The target is a bacterial lipid/polyisoprenoid-binding YceI-like domain-containing protein.

Target sequence: MSWTVDQAHTAIEFSVRHMMISKVRGSFEQFEISVQADEDNPSASVVEAKIATASINTREAQRDAHLRSADFFNAEAFPHMIFRSKSFTMQGSSRGVLVGDLTIRDVTREVTLDVEYLGQAKSPWGAVSAGFNAATKINRKDWGLEWNVALETGGLLVGEEVEIHIETELVKQPEAQAAA

Starting nanobody, numbered sequentially along the chain: QVQLVESGGGSVQAGGSLRLSCAASGTIDDIQLMGWFRQAPGKEREGVAALRVVSGTTYYADSVKGRFTVSLDNAKNTVYLQMNSLKPEDTALYYCAAGEKAKGRGLSPSAYDYWGQGTQVTVSA

Predicted structure:
């Protein structure tokens, strides 16, 4: 039996400091995440994510169009960001460290995510849901993602550190449905 | 400091509908979760629905899934709870809540830092 990602209960969100006092917050609304979970050996689990760069949403239409353009994600040429895990290390019963390679545009860098297991519940029909969050901080310049507006204003409009937060649920169906 | 003001409560017959509103004001820039809770007399406060402000992801208690819809109007900083196909067991004092740290589905009171005063919903058989 395998676990599948519950898309409806999954969010990929980020924030970036603007100066010292405010944040630009956003999400990616289209993504595919696969998890090959190993209940008996969680460290053997494999995670892959494919995130549509055009689905970026910061609640500001002009900013989103700019982020999709060749000045930033270049979504026409690079329609997806790709994450592929390399290892998962348990840190006690409810926490772990997920290490993997993140590709944005044509640049791949290793990232480390702090993962928290939030518990699970079983439905009356036998389906099991398990909740997780994952968090990390990255420097966008490690992927060459630079914002030209800072040069025109003579200062930093948007910080280099990007906080990333993922909230997700995995669902395991009763054995009869797992064959599908 | 965040202030939450609920409205829209009232009495309705079973099968009816109500829409609750929760207007948020104050220092709301760090709010990540908005939620609706309810408490019937003699019972614990229970989570009904929650919404992540940035992504718009929603979560529902099993007892209301398919009947209730939570939504957000960012321009008005107002969260709504559309309640359809109401049942007598939905009778409760309904609370709006806001949280600065988002973990899980947001259906636990411990996920929230700010609470409204509540608005009463009464569903008659």
């Amino acid at each position: 039996m395998s676990w599948t990602v519950d898309q409806a209960h999954t969010a990929i969100e980020f924030s970036v400091r603007h100066m010292m006092i405010s944040k630009v917050r956003g999400s990616f609304e289209q993504f595919e995440i696969s998890v090959q979970a190993d209940e008996d050996n969680p460290s053997a689990s494999v995670v892959e994510a494919k995130i549509a760069t055009a689905s970026i949403n910061t609640r500001e239409a002009q900013r989103d169009a700019h982020l999709r353009s060749a000045d930033f994600f270049n979504a026409e040429a690079f329609p997806h960001m790709i994450f592929r895990s390399k290892s998962f290390t348990m840190q006690g019963s409810s926490r772990g460290v997920l290490v993997g390679d993140l590709t944005i545009r044509d640049v791949t860098r290793e990232v480390t995510l702090d993962v928290e297991y939030l518990g699970q519940a079983k439905s009356p029909w036998g389906a099991v849901s398990a909740g997780f969050n994952a968090a990390t901080k990255i420097n966008r310049k490690d992927w060459g993602l630079e914002w030209n507006v800072a040069l025109e204003t003579g200062g930093l409009l948007v910080g280099e550190e990007v906080e990333i937060h993922i909230e997700t649920e995995l669902v395991k169906q009763p054995e009869a449905q797992a064959a599908a | 400091q965040v202030q939450l003001v609920e409205s829209g409560g009232g009495s309705v017959q079973a099968g009816g509908s109500l829409r609750l509103s929760c207007a948020a004001s104050g220092t709301i820039d760090d709010i990540q979760l908005m939620g609706w809770f309810r408490q019937a007399p003699g019972k614990e406060r229970e989570g009904v629905a929650a919404l992540r402000v940035v992504s718009g992801t929603t979560y529902y208690a099993d007892s209301v899934k398919g009947r209730f819809t939570v939504s957000l109007d960012n321009a008005k900083n107002t969260v709504y709870l559309q309640m359809n196909s109401l049942k007598p067991e939905d009778t409760a004092l309904y609370y709006c809540a806001a949280g600065e740290k988002a973990k899980g589905r947001g259906l636990s009171p411990s996920a929230y830092d700010y609470w409204g005063q509540g608005t009463q919903v009464t569903v008659s058989a």

All structures and binding outcomes here were computed, not measured.

The first candidate changed the binder's serine 55 to arginine and glutamate 100 to arginine, and was predicted to bind far worse. Ser55, in CDR2, had hydrogen-bonded to the target's Glu13, while Glu100, in CDR3, had no stable contact. No reliable pose emerged. Arginine may have been too bulky at 55, though neither mutation was tested alone.

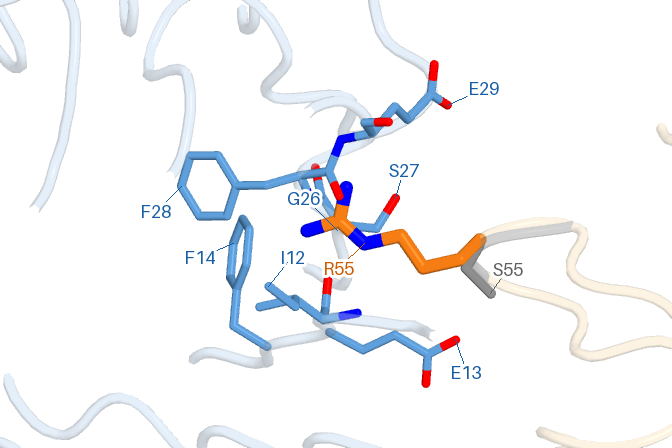
Serine 55 to arginine, overlaid on the earlier pose near target Glu13 and Ser27, with the old side chain gray, the new one orange and target residues blue. Here and below, any dashes link polar atoms that lie close in one sampled model; a bond that most other predictions lack is treated as absent in the text.

Changing aspartate 30 to serine and tyrosine 59 to glutamate was expected to reduce affinity sharply. Asp30, in CDR1, had only grazed the target's Arg25, but Tyr59, in CDR2, had rested against the target's His9. The model could not place this binder confidently. Trading a ring for a negative charge near target Glu167 and Glu169 was a plausible cause.

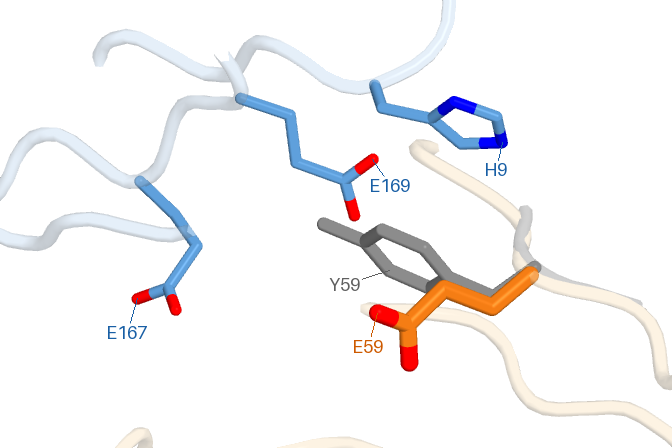
Tyrosine 59 to glutamate, overlaid on the earlier pose near target His9, Glu167 and Glu169.

Isoleucine 31 to glutamine, with tyrosine 59 to aspartate, was predicted to weaken binding greatly. The pose was again uncertain. Ile31 had bonded to the target's Arg25 through its backbone, which glutamine could also do, so suspicion fell more on the acid at 59.

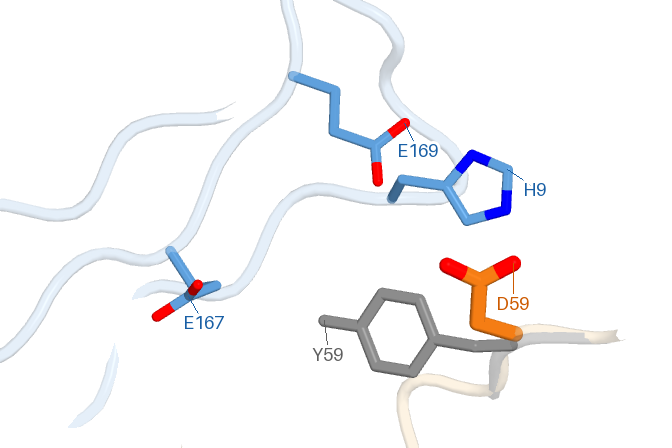
Tyrosine 59 to aspartate, overlaid on the earlier pose near target His9, Glu167 and Glu169.

On its own, arginine 52 to glutamate was predicted to impair binding severely. This CDR2 arginine had formed salt bridges with the target's Glu13 and Glu167. Reversing its charge presumably turned attraction into repulsion, and no dependable complex formed in the model.

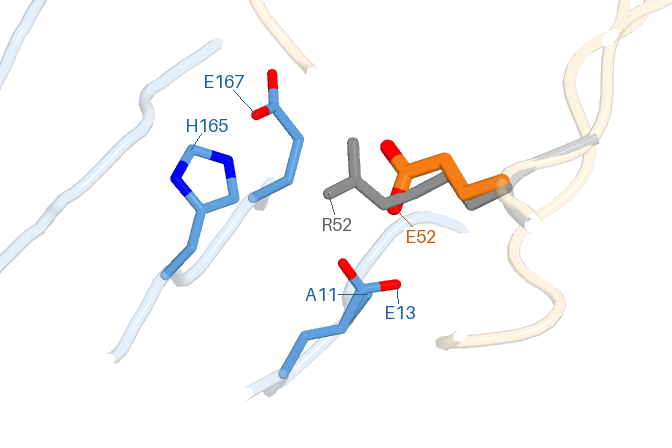
Arginine 52 to glutamate, overlaid on the earlier pose near target Glu13 and Glu167.

Two CDR3 mutations, alanine 102 to proline and glycine 106 to arginine, were predicted to improve binding. Gly106 had made no lasting contact, whereas Arg106 formed salt bridges with the target's Glu167 and Glu169 and a hydrogen bond to the backbone of His9. Pro102, like the alanine, made only glancing contact. The binder's Lys103 lost its salt bridge to target Glu116 but also escaped a like charge, Arg95. Pairing arginine with acids probably helped, although proline may have contributed. This became the best design so far.

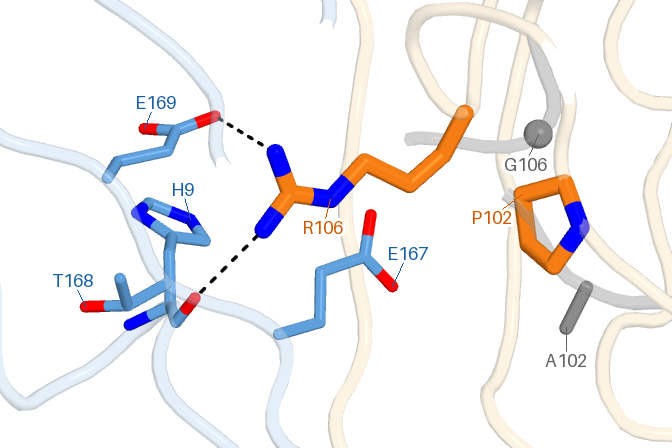
Glycine 106 to arginine and alanine 102 to proline, with target His9, Glu167 and Glu169.

Much weaker binding was predicted for aspartate 30 to phenylalanine with arginine 52 to tyrosine. In the best design so far, Asp30 paired with the target's Lys23, and Arg52 with Glu13 and Glu167. Uncharged rings could replace neither interaction, which may explain why no convincing pose was found.

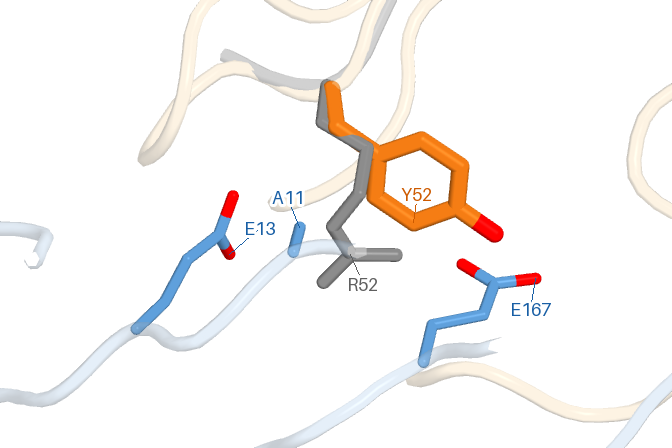
Arginine 52 to tyrosine, overlaid on the earlier pose near target Glu13 and Glu167.

Glutamine 32 to methionine, in CDR1, was expected to enhance affinity. Glutamine had merely brushed the target's Arg25 and His165, whereas methionine packed against Glu13 and His165. Its flexible, nonpolar chain apparently fitted these strand residues more closely than the polar amide had. The mutation was carried forward.

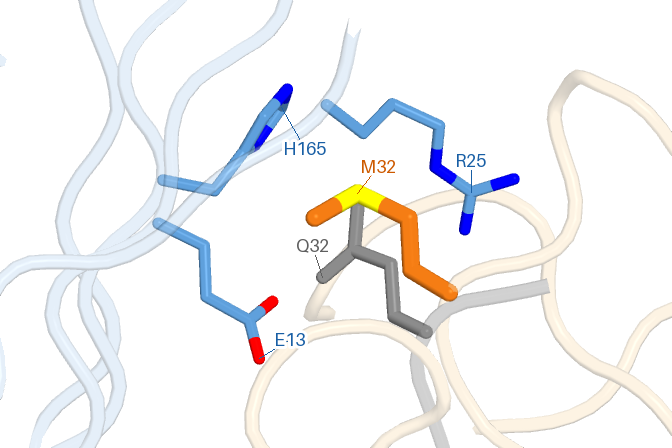
Glutamine 32 to methionine, with target Glu13, Arg25 and His165.

A candidate with arginine 52 to lysine and proline 102 to asparagine was predicted to bind much worse. Its placement was unresolved. Lysine kept the charge but lacked arginine's broad guanidinium group, perhaps needed to span target Glu13 and Glu167. However, Pro102 had by now settled against the target's Asn133 and His165, so replacing it may also have mattered.

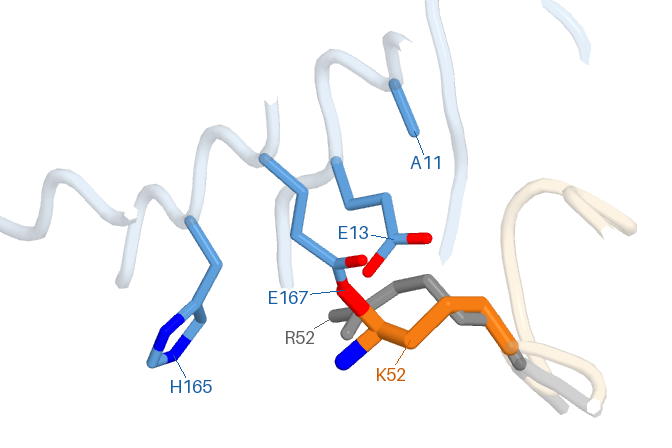
Arginine 52 to lysine, with target Glu13, His165 and Glu167.

Valine 54 to glutamate and serine 55 to asparagine together were expected to reduce affinity greatly. Val54, in CDR2, had nestled against the target's Glu13, Arg25 and Gly26, its backbone bonding to Arg59. No trustworthy pose remained. An acid beside Glu13, or extra bulk at 55, could have disrupted this close fit.

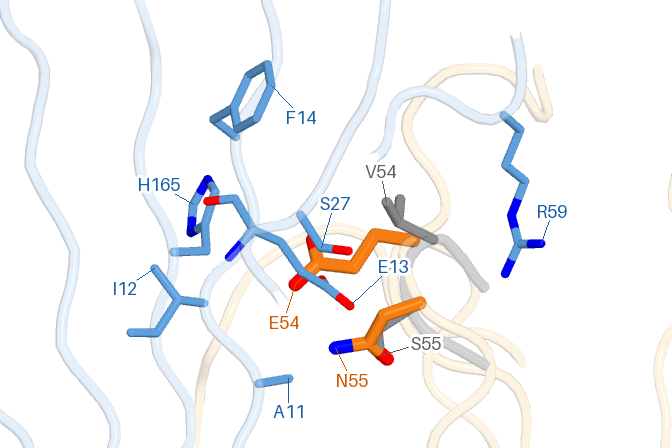
Valine 54 to glutamate and serine 55 to asparagine, overlaid on the earlier pose near target Glu13, Ser27 and Arg59.

Tyrosine 59 to tryptophan, with arginine 106 to tyrosine, was predicted to weaken binding. Trp59 still lay against the target's His9 and added a hydrogen bond to Glu169. Tyr106 hydrogen-bonded to Glu167, but the salt bridges were gone, and the binder's Pro102 lost its packing. Neutral hydrogen bonds, even with new contacts elsewhere, seemed not to compensate.

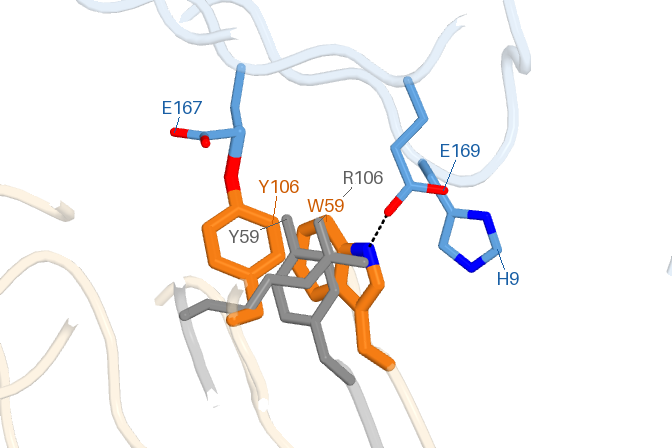
Arginine 106 to tyrosine and tyrosine 59 to tryptophan, with target His9, Glu167 and Glu169.

The model predicted that glycine 104 to aspartate would impair binding. The backbone of this CDR3 glycine had hydrogen-bonded to the target's Glu116 and Asn133. Aspartate held no stable contact, and the binder's Pro102 and Arg106 lost packing. The loop probably needed glycine's small size or flexibility, and an acid near Glu116 may have been repelled.

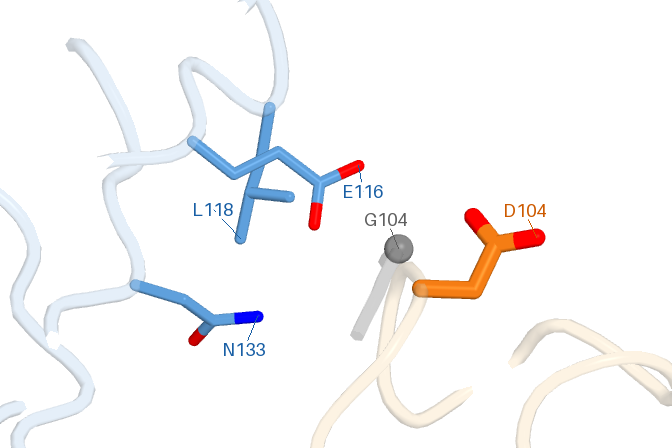
Glycine 104 to aspartate, with target Glu116, Leu118 and Asn133.

For serine 55 to glutamine with arginine 106 to lysine, a large drop in affinity was expected. The model found no secure arrangement. Glutamine may have outgrown serine's place against target Glu13, or lysine may have bridged Glu167 and Glu169 less well than arginine.

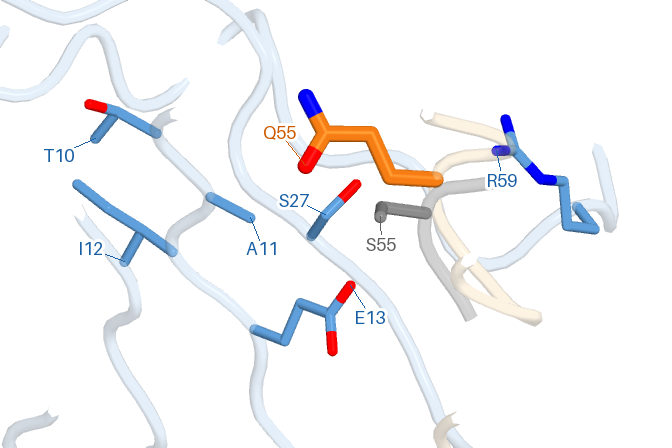
Serine 55 to glutamine, with target Ala11, Glu13 and Ser27.

Serine 55 to aspartate and tyrosine 59 to glutamate were predicted to impair binding severely. The pose could not be established. Both mutations brought negative charge toward an acidic surface, likely sacrificing serine's side-chain hydrogen bond to target Glu13 and tyrosine's packing against His9.

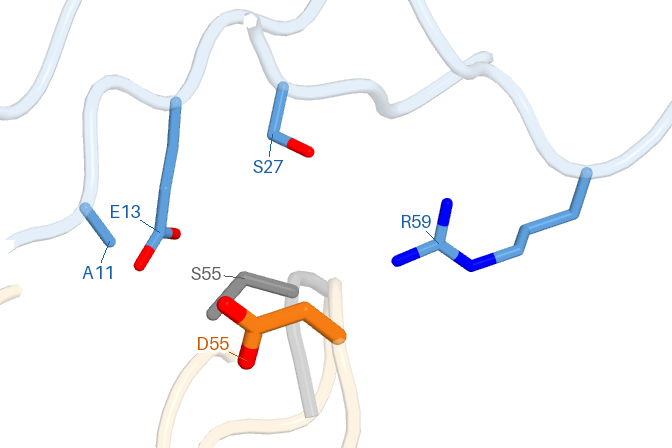
Serine 55 to aspartate, overlaid on the earlier pose near target Glu13, Ser27 and Arg59.

Valine 53 to serine, in CDR2, with arginine 105 to histidine, in CDR3, was predicted to strengthen binding. Ser53 only skimmed the target, as valine had, and His105 gave up arginine's hydrogen bond to the backbone of target Leu118. Elsewhere, the binder's Thr57 gained packing against His9, and its Tyr59 against Glu167. The mutated residues' own contacts did not explain the result, so the benefit may have been indirect. Both mutations were kept.

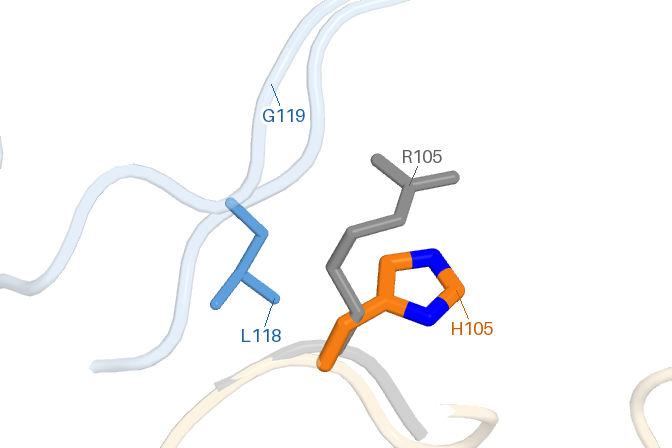
Arginine 105 to histidine, with target Leu118 and Gly119.

With aspartate 29 to phenylalanine and tyrosine 59 to histidine, the binder was predicted to bind worse. Phe29, in CDR1, retained the backbone bond to the target's Arg25 and added packing against Ile21 and Ser22. His59 still touched His9 but exchanged packing against Glu167 for a hydrogen bond. These contacts offered no clear reason for the decline.

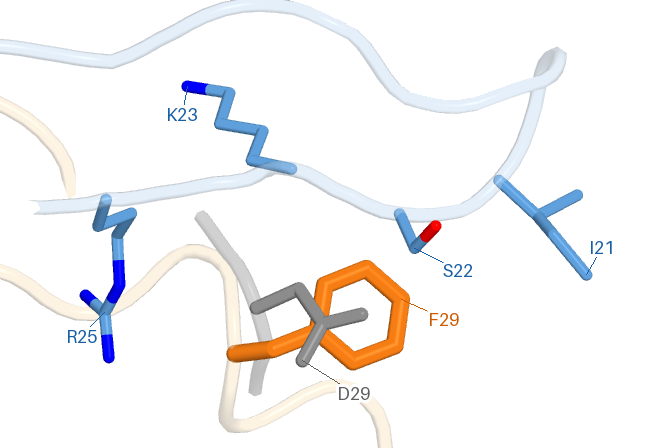
Aspartate 29 to phenylalanine, with target Ile21, Ser22, Lys23 and Arg25.

Threonine 57 to aspartate, in CDR2, was expected to reduce affinity markedly. Threonine had leaned on the target's His9, while aspartate only grazed Thr10 and Ala11. The binder's Ser55 and Tyr59 lost packing against Glu13 and Glu167, although its Met32 and Ser53 gained contacts. The added negative charge probably unsettled CDR2 on this acidic face.

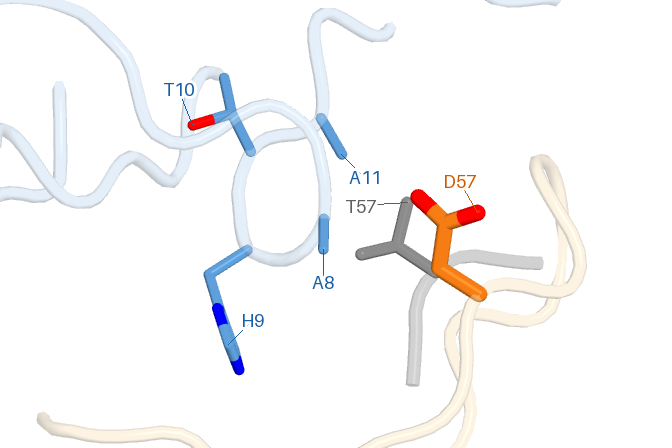
Threonine 57 to aspartate, with target His9, Thr10 and Ala11.

The best design overall carried glutamine 32 to methionine, valine 53 to serine, alanine 102 to proline, arginine 105 to histidine and glycine 106 to arginine. It had a confidently modelled interface and was predicted to bind far better than the starting nanobody.

Final sequence: QVQLVESGGGSVQAGGSLRLSCAASGTIDDIMLMGWFRQAPGKEREGVAALRSVSGTTYYADSVKGRFTVSLDNAKNTVYLQMNSLKPEDTALYYCAAGEKPKGHRLSPSAYDYWGQGTQVTVSA

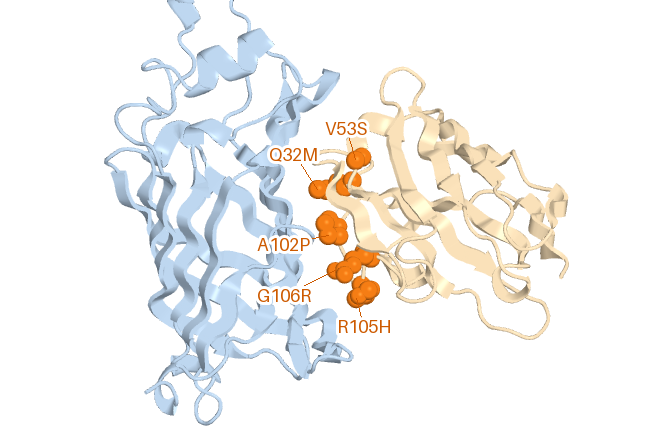
The final complex, with the target pale blue, the binder pale orange and side chains differing from the start as orange spheres.

The predictions favored a binder that met the target's acidic strands with arginines: Arg52 for Glu13 and Glu167, and Arg106 for Glu167 and Glu169. Around these, they favored a small hydroxyl side chain at binder position 55 and valine at 54, both against Glu13, with Thr57 and Tyr59 against His9. Methionine at 32 and proline at 102 packed against the target's His165, while glycine at 104 let the backbone reach Glu116 and Asn133. In CDR1, the backbones of residues 29 and 31 held target Arg25, and Asp30 was an acid with suitable partners, Arg17 and Lys23.

The predictions argued against acids at binder positions 52, 57 and 104. They also disfavored acids at 54 and 59, larger side chains at 55, and replacing Arg106, although those mutations were only tested alongside others.